The target is a PPC domain-containing protein from Alcaligenaceae, and the sequence used here may be just one domain of it.

Target sequence: MTDKIECGRVGRIVTARLMCNDDLVTGIEDACVKYGINRAFVKSGLGSLFRTSLMQNEGAHAKTIEVSGFAVEVLSLNGEIELAPATQTPVARLYGIVADNQGTVFAGRFVKSEAPVCVTVEVVIQEWIASDERYG

The starting design is an 87-residue helical minibinder: MSEITEEEKKILKRLLKEIEDRIPDFPEDDPILQILREIKRLIKELLNNDDDDVDPEERKKQIENFELAVKHLREEVKRLRKKKKRR

Predicted complex (target, then binder):
Amino acid sequence: MTDKIECGRVGRIVTARLMCNDDLVTGIEDACVKYGINRAFVKSGLGSLFRTSLMQNEGAHAKTIEVSGFAVEVLSLNGEIELAPATQTPVARLYGIVADNQGTVFAGRFVKSEAPVCVTVEVVIQEWIASDERYG
Amino acid sequence: MSEITEEEKKILKRLLKEIEDRIPDFPEDDPILQILREIKRLIKELLNNDDDDVDPEERKKQIENFELAVKHLREEVKRLRKKKKRR
């Protein structure tokens, strides 16, 4: 039995600038709605947040940490976007690394509606166009 | 959609004054000033209540974000004043 890797190609590359008080997660989802992007990878993000909640998956237990400071710097951002079957809207699953104003680094999954942008966050979204072909 | 409450206006006006009072503590080219000016602008937009299509729960979260920023601003000013006094 051979594991199957999905094959496809890059569609559009979109840069989005999220503004103050936009939520990082819903702001990226809204950008995808605006451009009609249903499947994508988030390749980078740069900017600052007022605060964020990060979910950290520890085996069978997930826990959420809160990070705040003036301001919380986004050092790494990556993830993917897929259509939710029930709503037919793009849903983002975002992971990254942030630092508070003391330089302490935190990593995890950004919790939706808990990552308000402080000034701006600039993100790169890479559309994924899946192939019908199978490779195996 | 509901209008901004009198309590929310009072909080925003206090936060706006705190920001305005602390801007002079920073050098003119300090990156923090860009953040402070943007927060000030957004607070003024909320106080003008020209945009009453904002969800009341979302407005509450926005105000909480501004309160958090001002809390950290107080801490930053304290650090700056301590460093100045020790030089």

The site lies mostly in the target's loops. It combines nonpolar residues (Cys20, Phe50, Phe70, Pro116, Cys118, Val119) with Gly69 and the polar Asn21, Asp22, Asn101 and Gln102, while strands contribute Arg51 and Ser68. The binder faces it with helices 2 and 3, and each variant mutates the best design so far. All structures and effects on binding are predicted from modelled interfaces, not measured.

## Variant 1: E58R

E58R, in helix 3, scores above the starting design. The binder's Glu58 only grazes the target's Asn21, whereas Arg58 forms a salt bridge with the target's Asp22. Removing a negative charge near that aspartate may matter as much as the bridge itself. The mutation is carried forward.

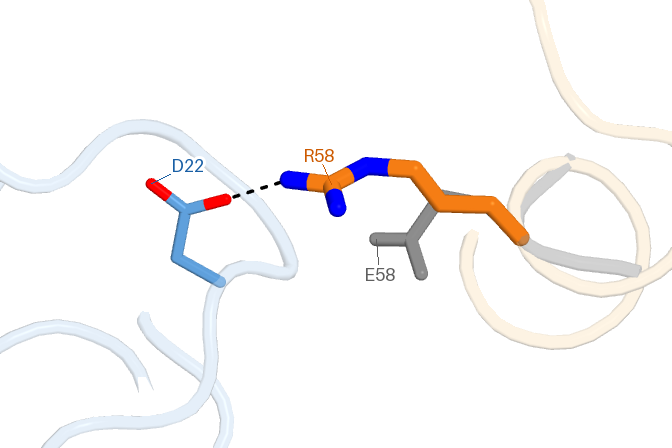
E58R near the target's Asp22, with the old binder laid onto the new pose, the old side chain gray, the new one orange and target residues blue. Dashes in these pictures mark polar contacts in a single prediction; the description keeps to bonds found in a majority of the models.

## Variant 2: K61H and H72Q

Together, K61H and H72Q in helix 3 score below the best design so far and are dropped. Binder position 61 brushes the target's Asn21 either way. His72 packs against the target's Ser68 and Gly69 and hydrogen-bonds to Ser68, while Gln72 reaches only Gly69, bonding to its backbone. Losing Ser68 is the likelier cause.

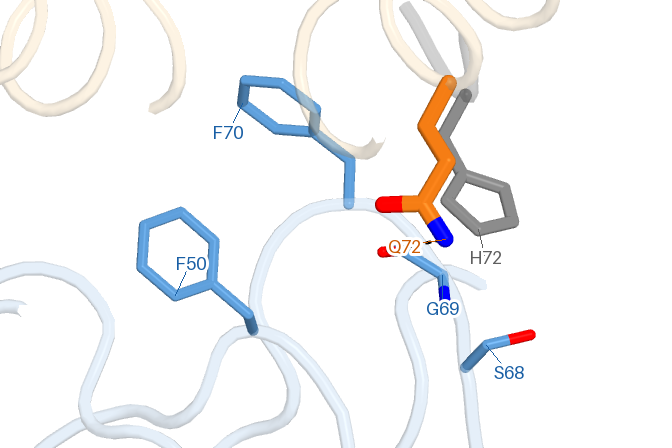
H72Q with the target's Phe50, Ser68, Gly69 and Phe70.

## Variant 3: I32L and F66D

With I32L in helix 2 and F66D in helix 3, the design scores far below the best so far, and no reliable pose emerges. The binder's Ile32 had rested on the target's Phe70, and its Phe66 on Cys20 and Phe50. Burying a charged aspartate against nonpolar groups is costly, so F66D is the stronger suspect. Neither is kept.

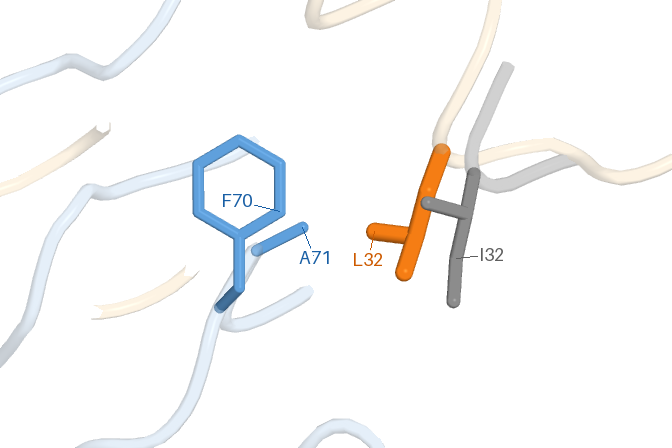
I32L with the target's Phe70 and Ala71.

## Variant 4: F66Y and A69F

The helix 3 pair F66Y and A69F scores above the best design so far. The binder's Tyr66 stays on the target's Phe50 and trades contact with Cys20 for a hydrogen bond to Asn21. Phe69 covers the target's Phe50 and Phe70, as alanine did, and also reaches Cys118. The added hydroxyl, the fuller nonpolar packing or both could account for the gain. Both mutations stay.

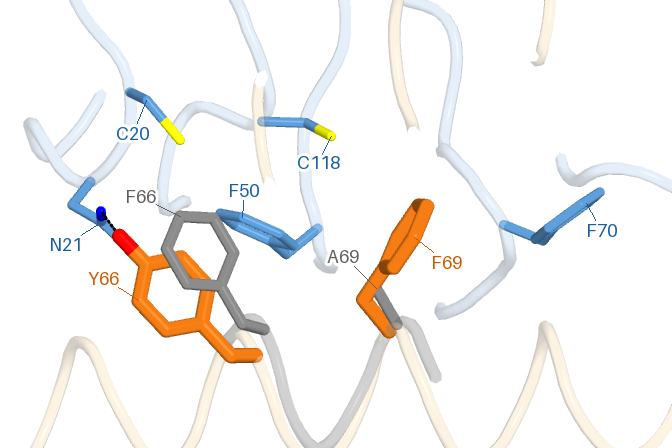
A69F and F66Y with the target's Cys20, Asn21, Phe50, Phe70 and Cys118.

## Variant 5: I32V and I35V

I32V and I35V, both in helix 2, score above the best design so far and are carried forward. Each valine is one carbon smaller than isoleucine and keeps the same partner on the target: Phe70 for position 32 and Val119 for position 35. These unchanged contacts do not explain the gain.

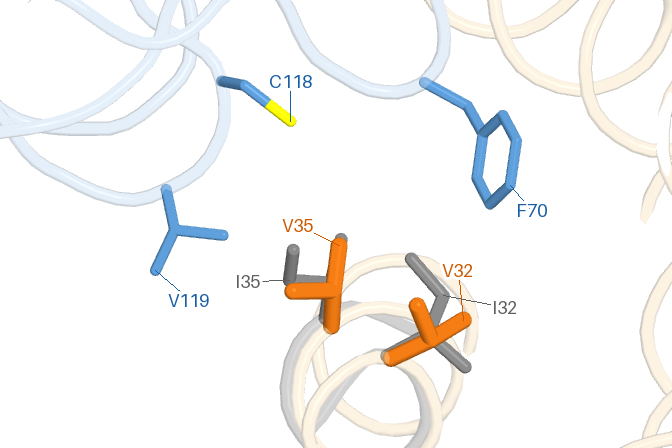
I35V and I32V with the target's Phe70, Cys118 and Val119.

## Variant 6: N49G

N49G scores about level with the best design so far and is not adopted. This binder loop position makes no lasting contact with the target as either asparagine or glycine.

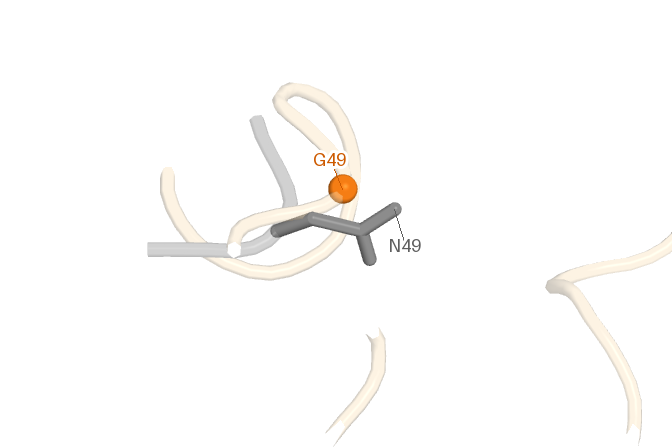
N49G, with no target residue close enough to draw.

## Variant 7: L68F and L73E

Combining L68F and L73E in helix 3 leaves the design scoring far below the best so far, without a trustworthy pose. The binder's Leu68 had lain against the target's Arg51 and Ser68, and its Leu73 against Phe70. A bulky ring may crowd the first spot, and a charge may be unwelcome at the second. Both are discarded.

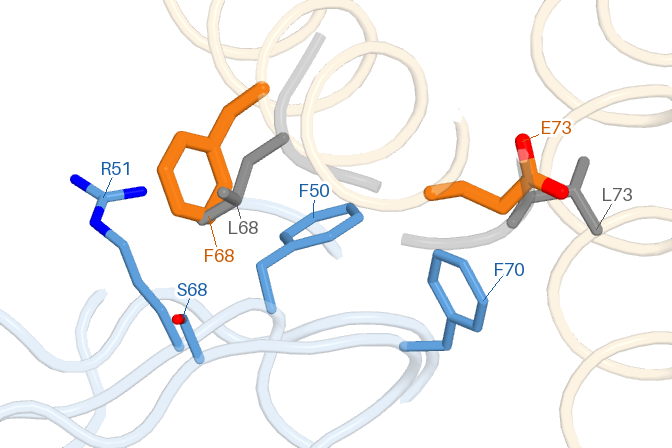
L68F and L73E with the target's Phe50, Arg51, Ser68 and Phe70.

## Variant 8: L68Y

On its own, L68Y scores below the best design so far and is dropped. The binder's Tyr68 keeps leucine's contact with the target's Arg51 but loses Ser68. The binder's His72 also stops packing on Ser68, and its Phe69 leaves the target's Cys118. An aromatic ring here seems to unsettle its neighbours, and polar contacts gained elsewhere do not compensate.

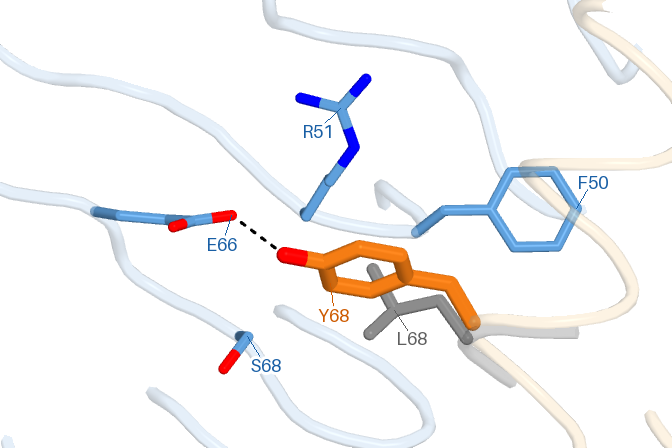
L68Y with the target's Phe50, Arg51, Glu66 and Ser68.

## Variant 9: Q34Y and Q62M

The variant carrying Q34Y in helix 2 and Q62M in helix 3 scores above the best design so far. The binder's Tyr34 just reaches the target's Val119, where glutamine made no steady contact, and Met62 packs on the target's Asn21 as glutamine did. The binder's Arg58 also regains its salt bridge to the target's Asp22, which had lapsed. These small changes single out neither mutation, and both are kept.

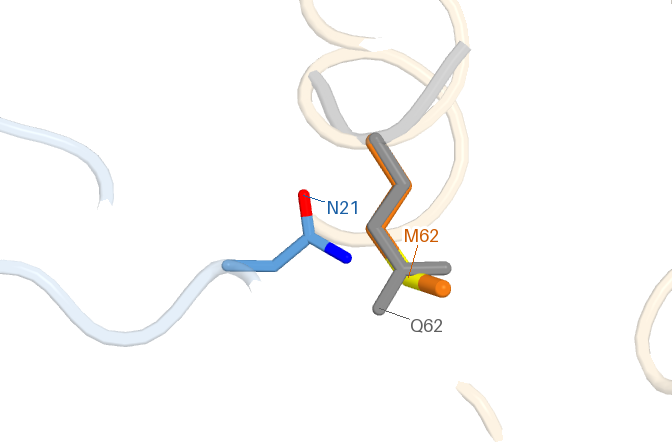
Q62M with the target's Asn21.

## Variant 10: L42V and H72F

L42V in helix 2 and H72F in helix 3 score far below the best design so far, and neither is retained. The binder's Val42 still meets the target's Cys20. Phe72 covers the target's Ser68, Gly69 and Phe70 as histidine did, but cannot form its hydrogen bonds to Ser68 and the Gly69 backbone. As with Gln72, the missing Ser68 bond is a plausible cause.

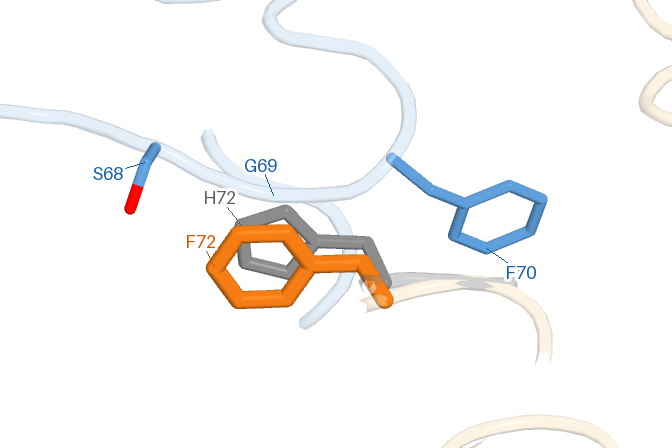
H72F with the target's Ser68, Gly69 and Phe70.

## Variant 11: K10A and K13E

K10A and K13E, in helix 1, score much like the best design so far and are left behind. Neither position steadily touches the target, before or after. The binder's His72 loses its bond to the target's Gly69 backbone, which suggests that this bond is dispensable.

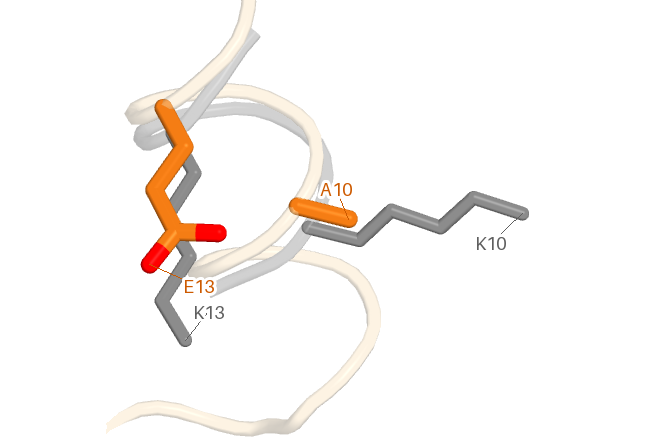
K10A and K13E, with no target residue near enough to show.

## Variant 12: V35I and L73R

With V35I in helix 2 and L73R in helix 3, the design scores far below the best so far, so both are dropped. The binder's Ile35 merely restores the starting residue and still meets the target's Val119. Arg73 remains on the target's Phe70, but the binder's Leu36 and Leu68 lose contacts. Read alongside L73E, this suggests that either charge is unwelcome at position 73, though neither is tested alone.

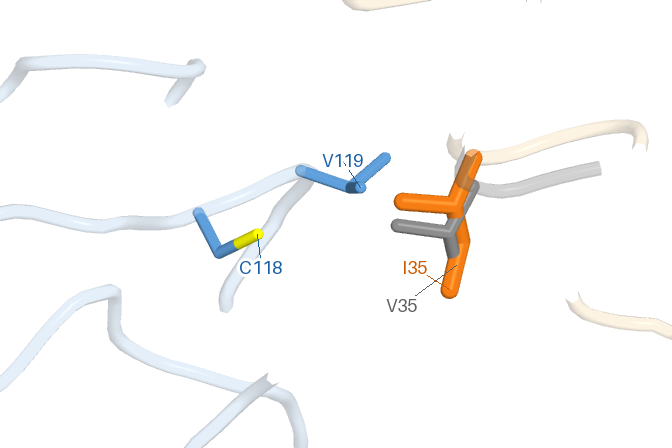
V35I with the target's Cys118 and Val119.

## Variant 13: M1G and R79K

M1G and R79K score on a par with the best design so far and are not kept. The binder's first residue has no steady target contact either way. In helix 3, Arg79 skims the target's Asn101 and Gln102, and lysine skims only Gln102, so there is little to lose.

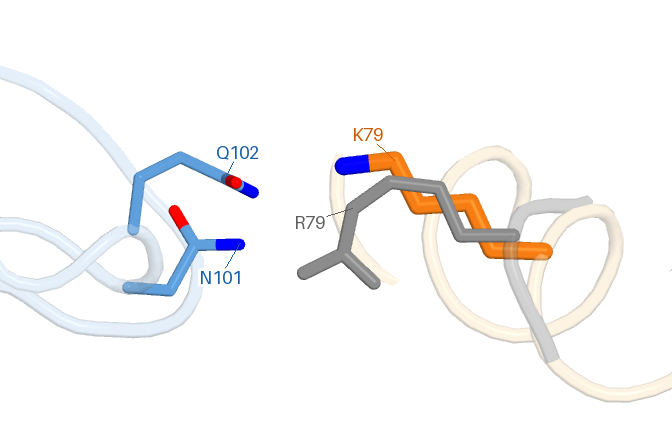
R79K with the target's Asn101 and Gln102.

## Variant 14: E20Q and R58K

The pair E20Q and R58K scores about the same as the best design so far, which stands. Binder position 20, in helix 1, makes no steady target contact with either side chain. Lys58 gives up arginine's packing on the target's Asn21 and its salt bridge to Asp22, so neither appears essential by this stage.

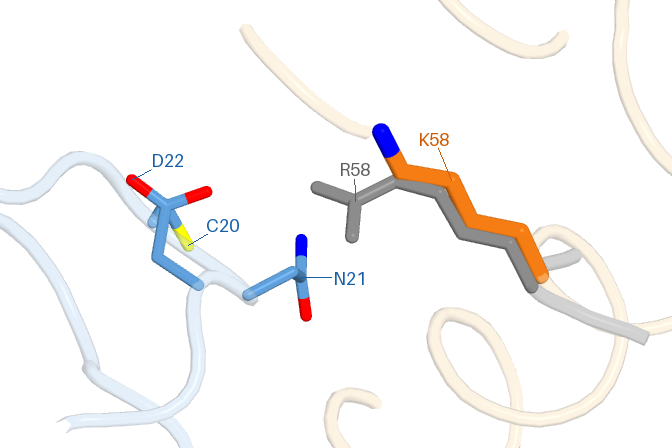
R58K with the target's Cys20, Asn21 and Asp22.

## Variant 15: F69L and R79D

F69L and R79D score roughly level with the best design so far and are set aside. The binder's Leu69 loses the target's Cys118 but holds Phe50 and Phe70, so a large aliphatic side chain seems able to replace the ring. Asp79, like arginine, only brushes the target's Gln102.

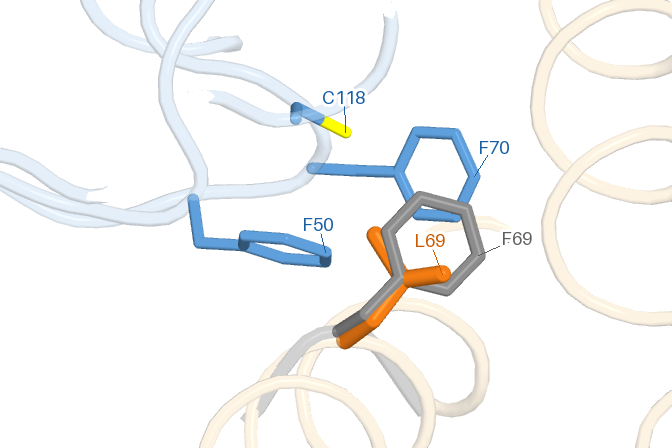
F69L with the target's Phe50, Phe70 and Cys118.

## Variant 16: L36A and L42P

In helix 2, L36A and L42P score close to the best design so far and are not adopted. The binder's Ala36 no longer reaches the target's Phe70, while Pro42 keeps leucine's contact with Cys20. Proline usually strains a helix, and its tolerance here points further toward H72F as the problem in variant 10.

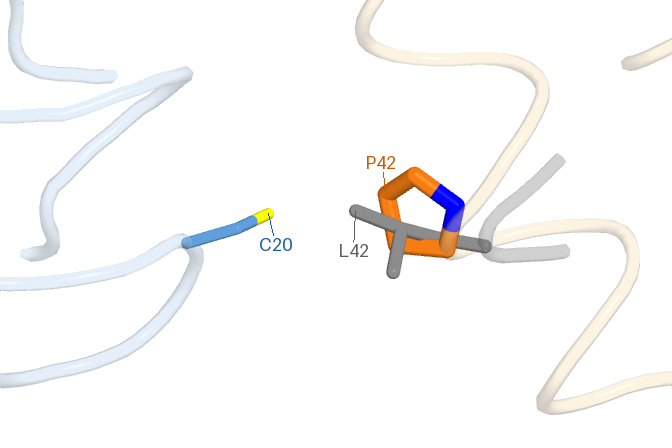
L42P with the target's Cys20.

## Variant 17: L36A and D50E

Paired with D50E, L36A scores even with the best design so far, and neither is kept. Binder loop position 50 has no steady target contact before or after. Ala36 again lets go of the target's Phe70, as does the binder's Leu73, perhaps harmlessly because other side chains still cover that ring.

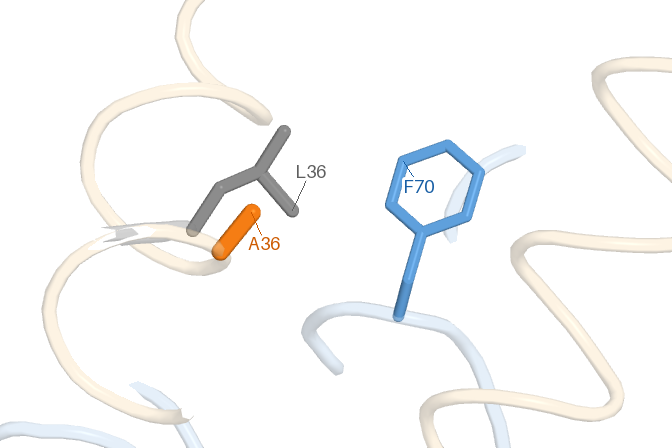
L36A with the target's Phe70.

## Variant 18: V35A and R58Q

V35A and R58Q score neither clearly above nor below the best design so far, which stays. The binder's Ala35 has only a glancing contact with the target's Val119, where valine packed. Gln58 loses the salt bridge to the target's Asp22 and only grazes Asn21. A neutral residue thus seems adequate here, fitting the idea that E58R helps partly by removing an acid.

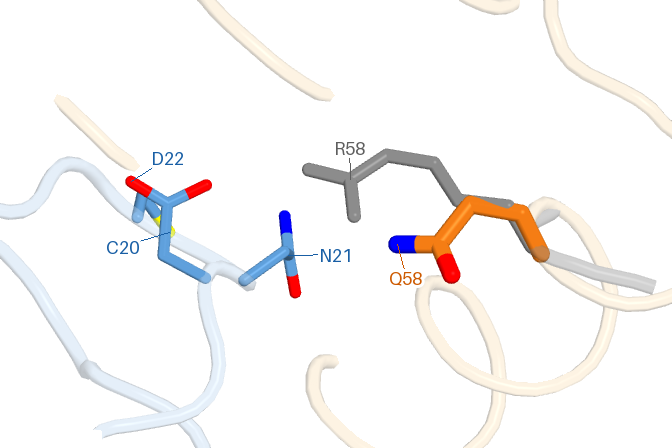
R58Q with the target's Cys20, Asn21 and Asp22.

## Variant 19: I39Y and R58N

I39Y in helix 2 and R58N in helix 3 score far below the best design so far and are discarded. The binder's Ile39 packs on the target's Phe50, while Tyr39 adds Cys20, Cys118 and a hydrogen bond to the Cys118 backbone. However, the binder's Phe69 loses Cys118 and its Leu36 loses the target's Phe70. Asn58 loses arginine's contacts, but so did the tolerated Lys58, making crowding by tyrosine the likelier explanation.

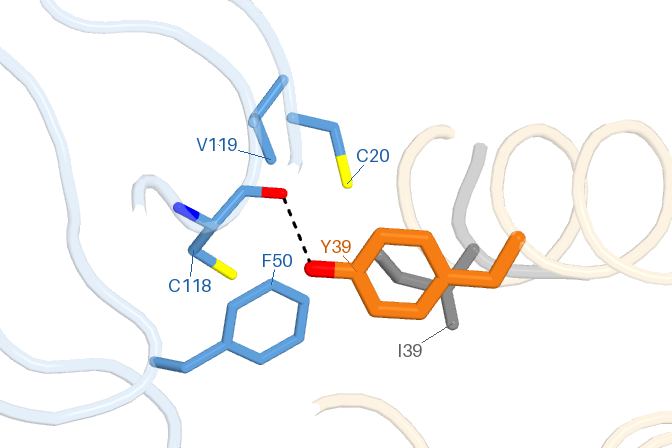
I39Y with the target's Cys20, Phe50, Cys118 and Val119.

## The final design

The best design overall is variant 9, carrying I32V, Q34Y, I35V, E58R, Q62M, F66Y and A69F. It scores far above the start and has a confidently predicted interface.

Final sequence: MSEITEEEKKILKRLLKEIEDRIPDFPEDDPVLYVLREIKRLIKELLNNDDDDVDPERRKKMIENYELFVKHLREEVKRLRKKKKRR

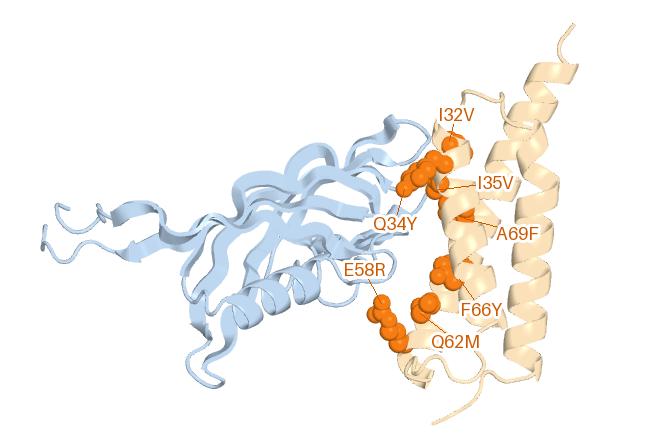
The whole final complex, with the target pale blue, the binder pale orange and side chains that differ from the start as orange spheres.

## What this target wants

The predictions favor nonpolar cover for the target's Phe50 and Phe70. On the binder, that means phenylalanine or leucine at 69, leucine at 73, isoleucine at 39 and tyrosine at 66, whose hydroxyl also reaches the target's Asn21. Valines suit binder positions 32 and 35, while 36 and 42 are more forgiving.

At the polar edges, the predictions favor the binder's His72, hydrogen-bonded to the target's Ser68, with Leu68 beside it. The binder's Asn65 bonds to the target's Asn21 but is never varied. Near the target's Asp22, arginine at binder position 58 is preferred to glutamate, and lysine or glutamine also serves.

The changes to avoid appear to be charges at binder positions 66 and 73, aromatic rings at 39 and 68, and replacements for His72 that lose its bond to the target's Ser68. Except for L68Y, these warnings are inferred from paired mutations.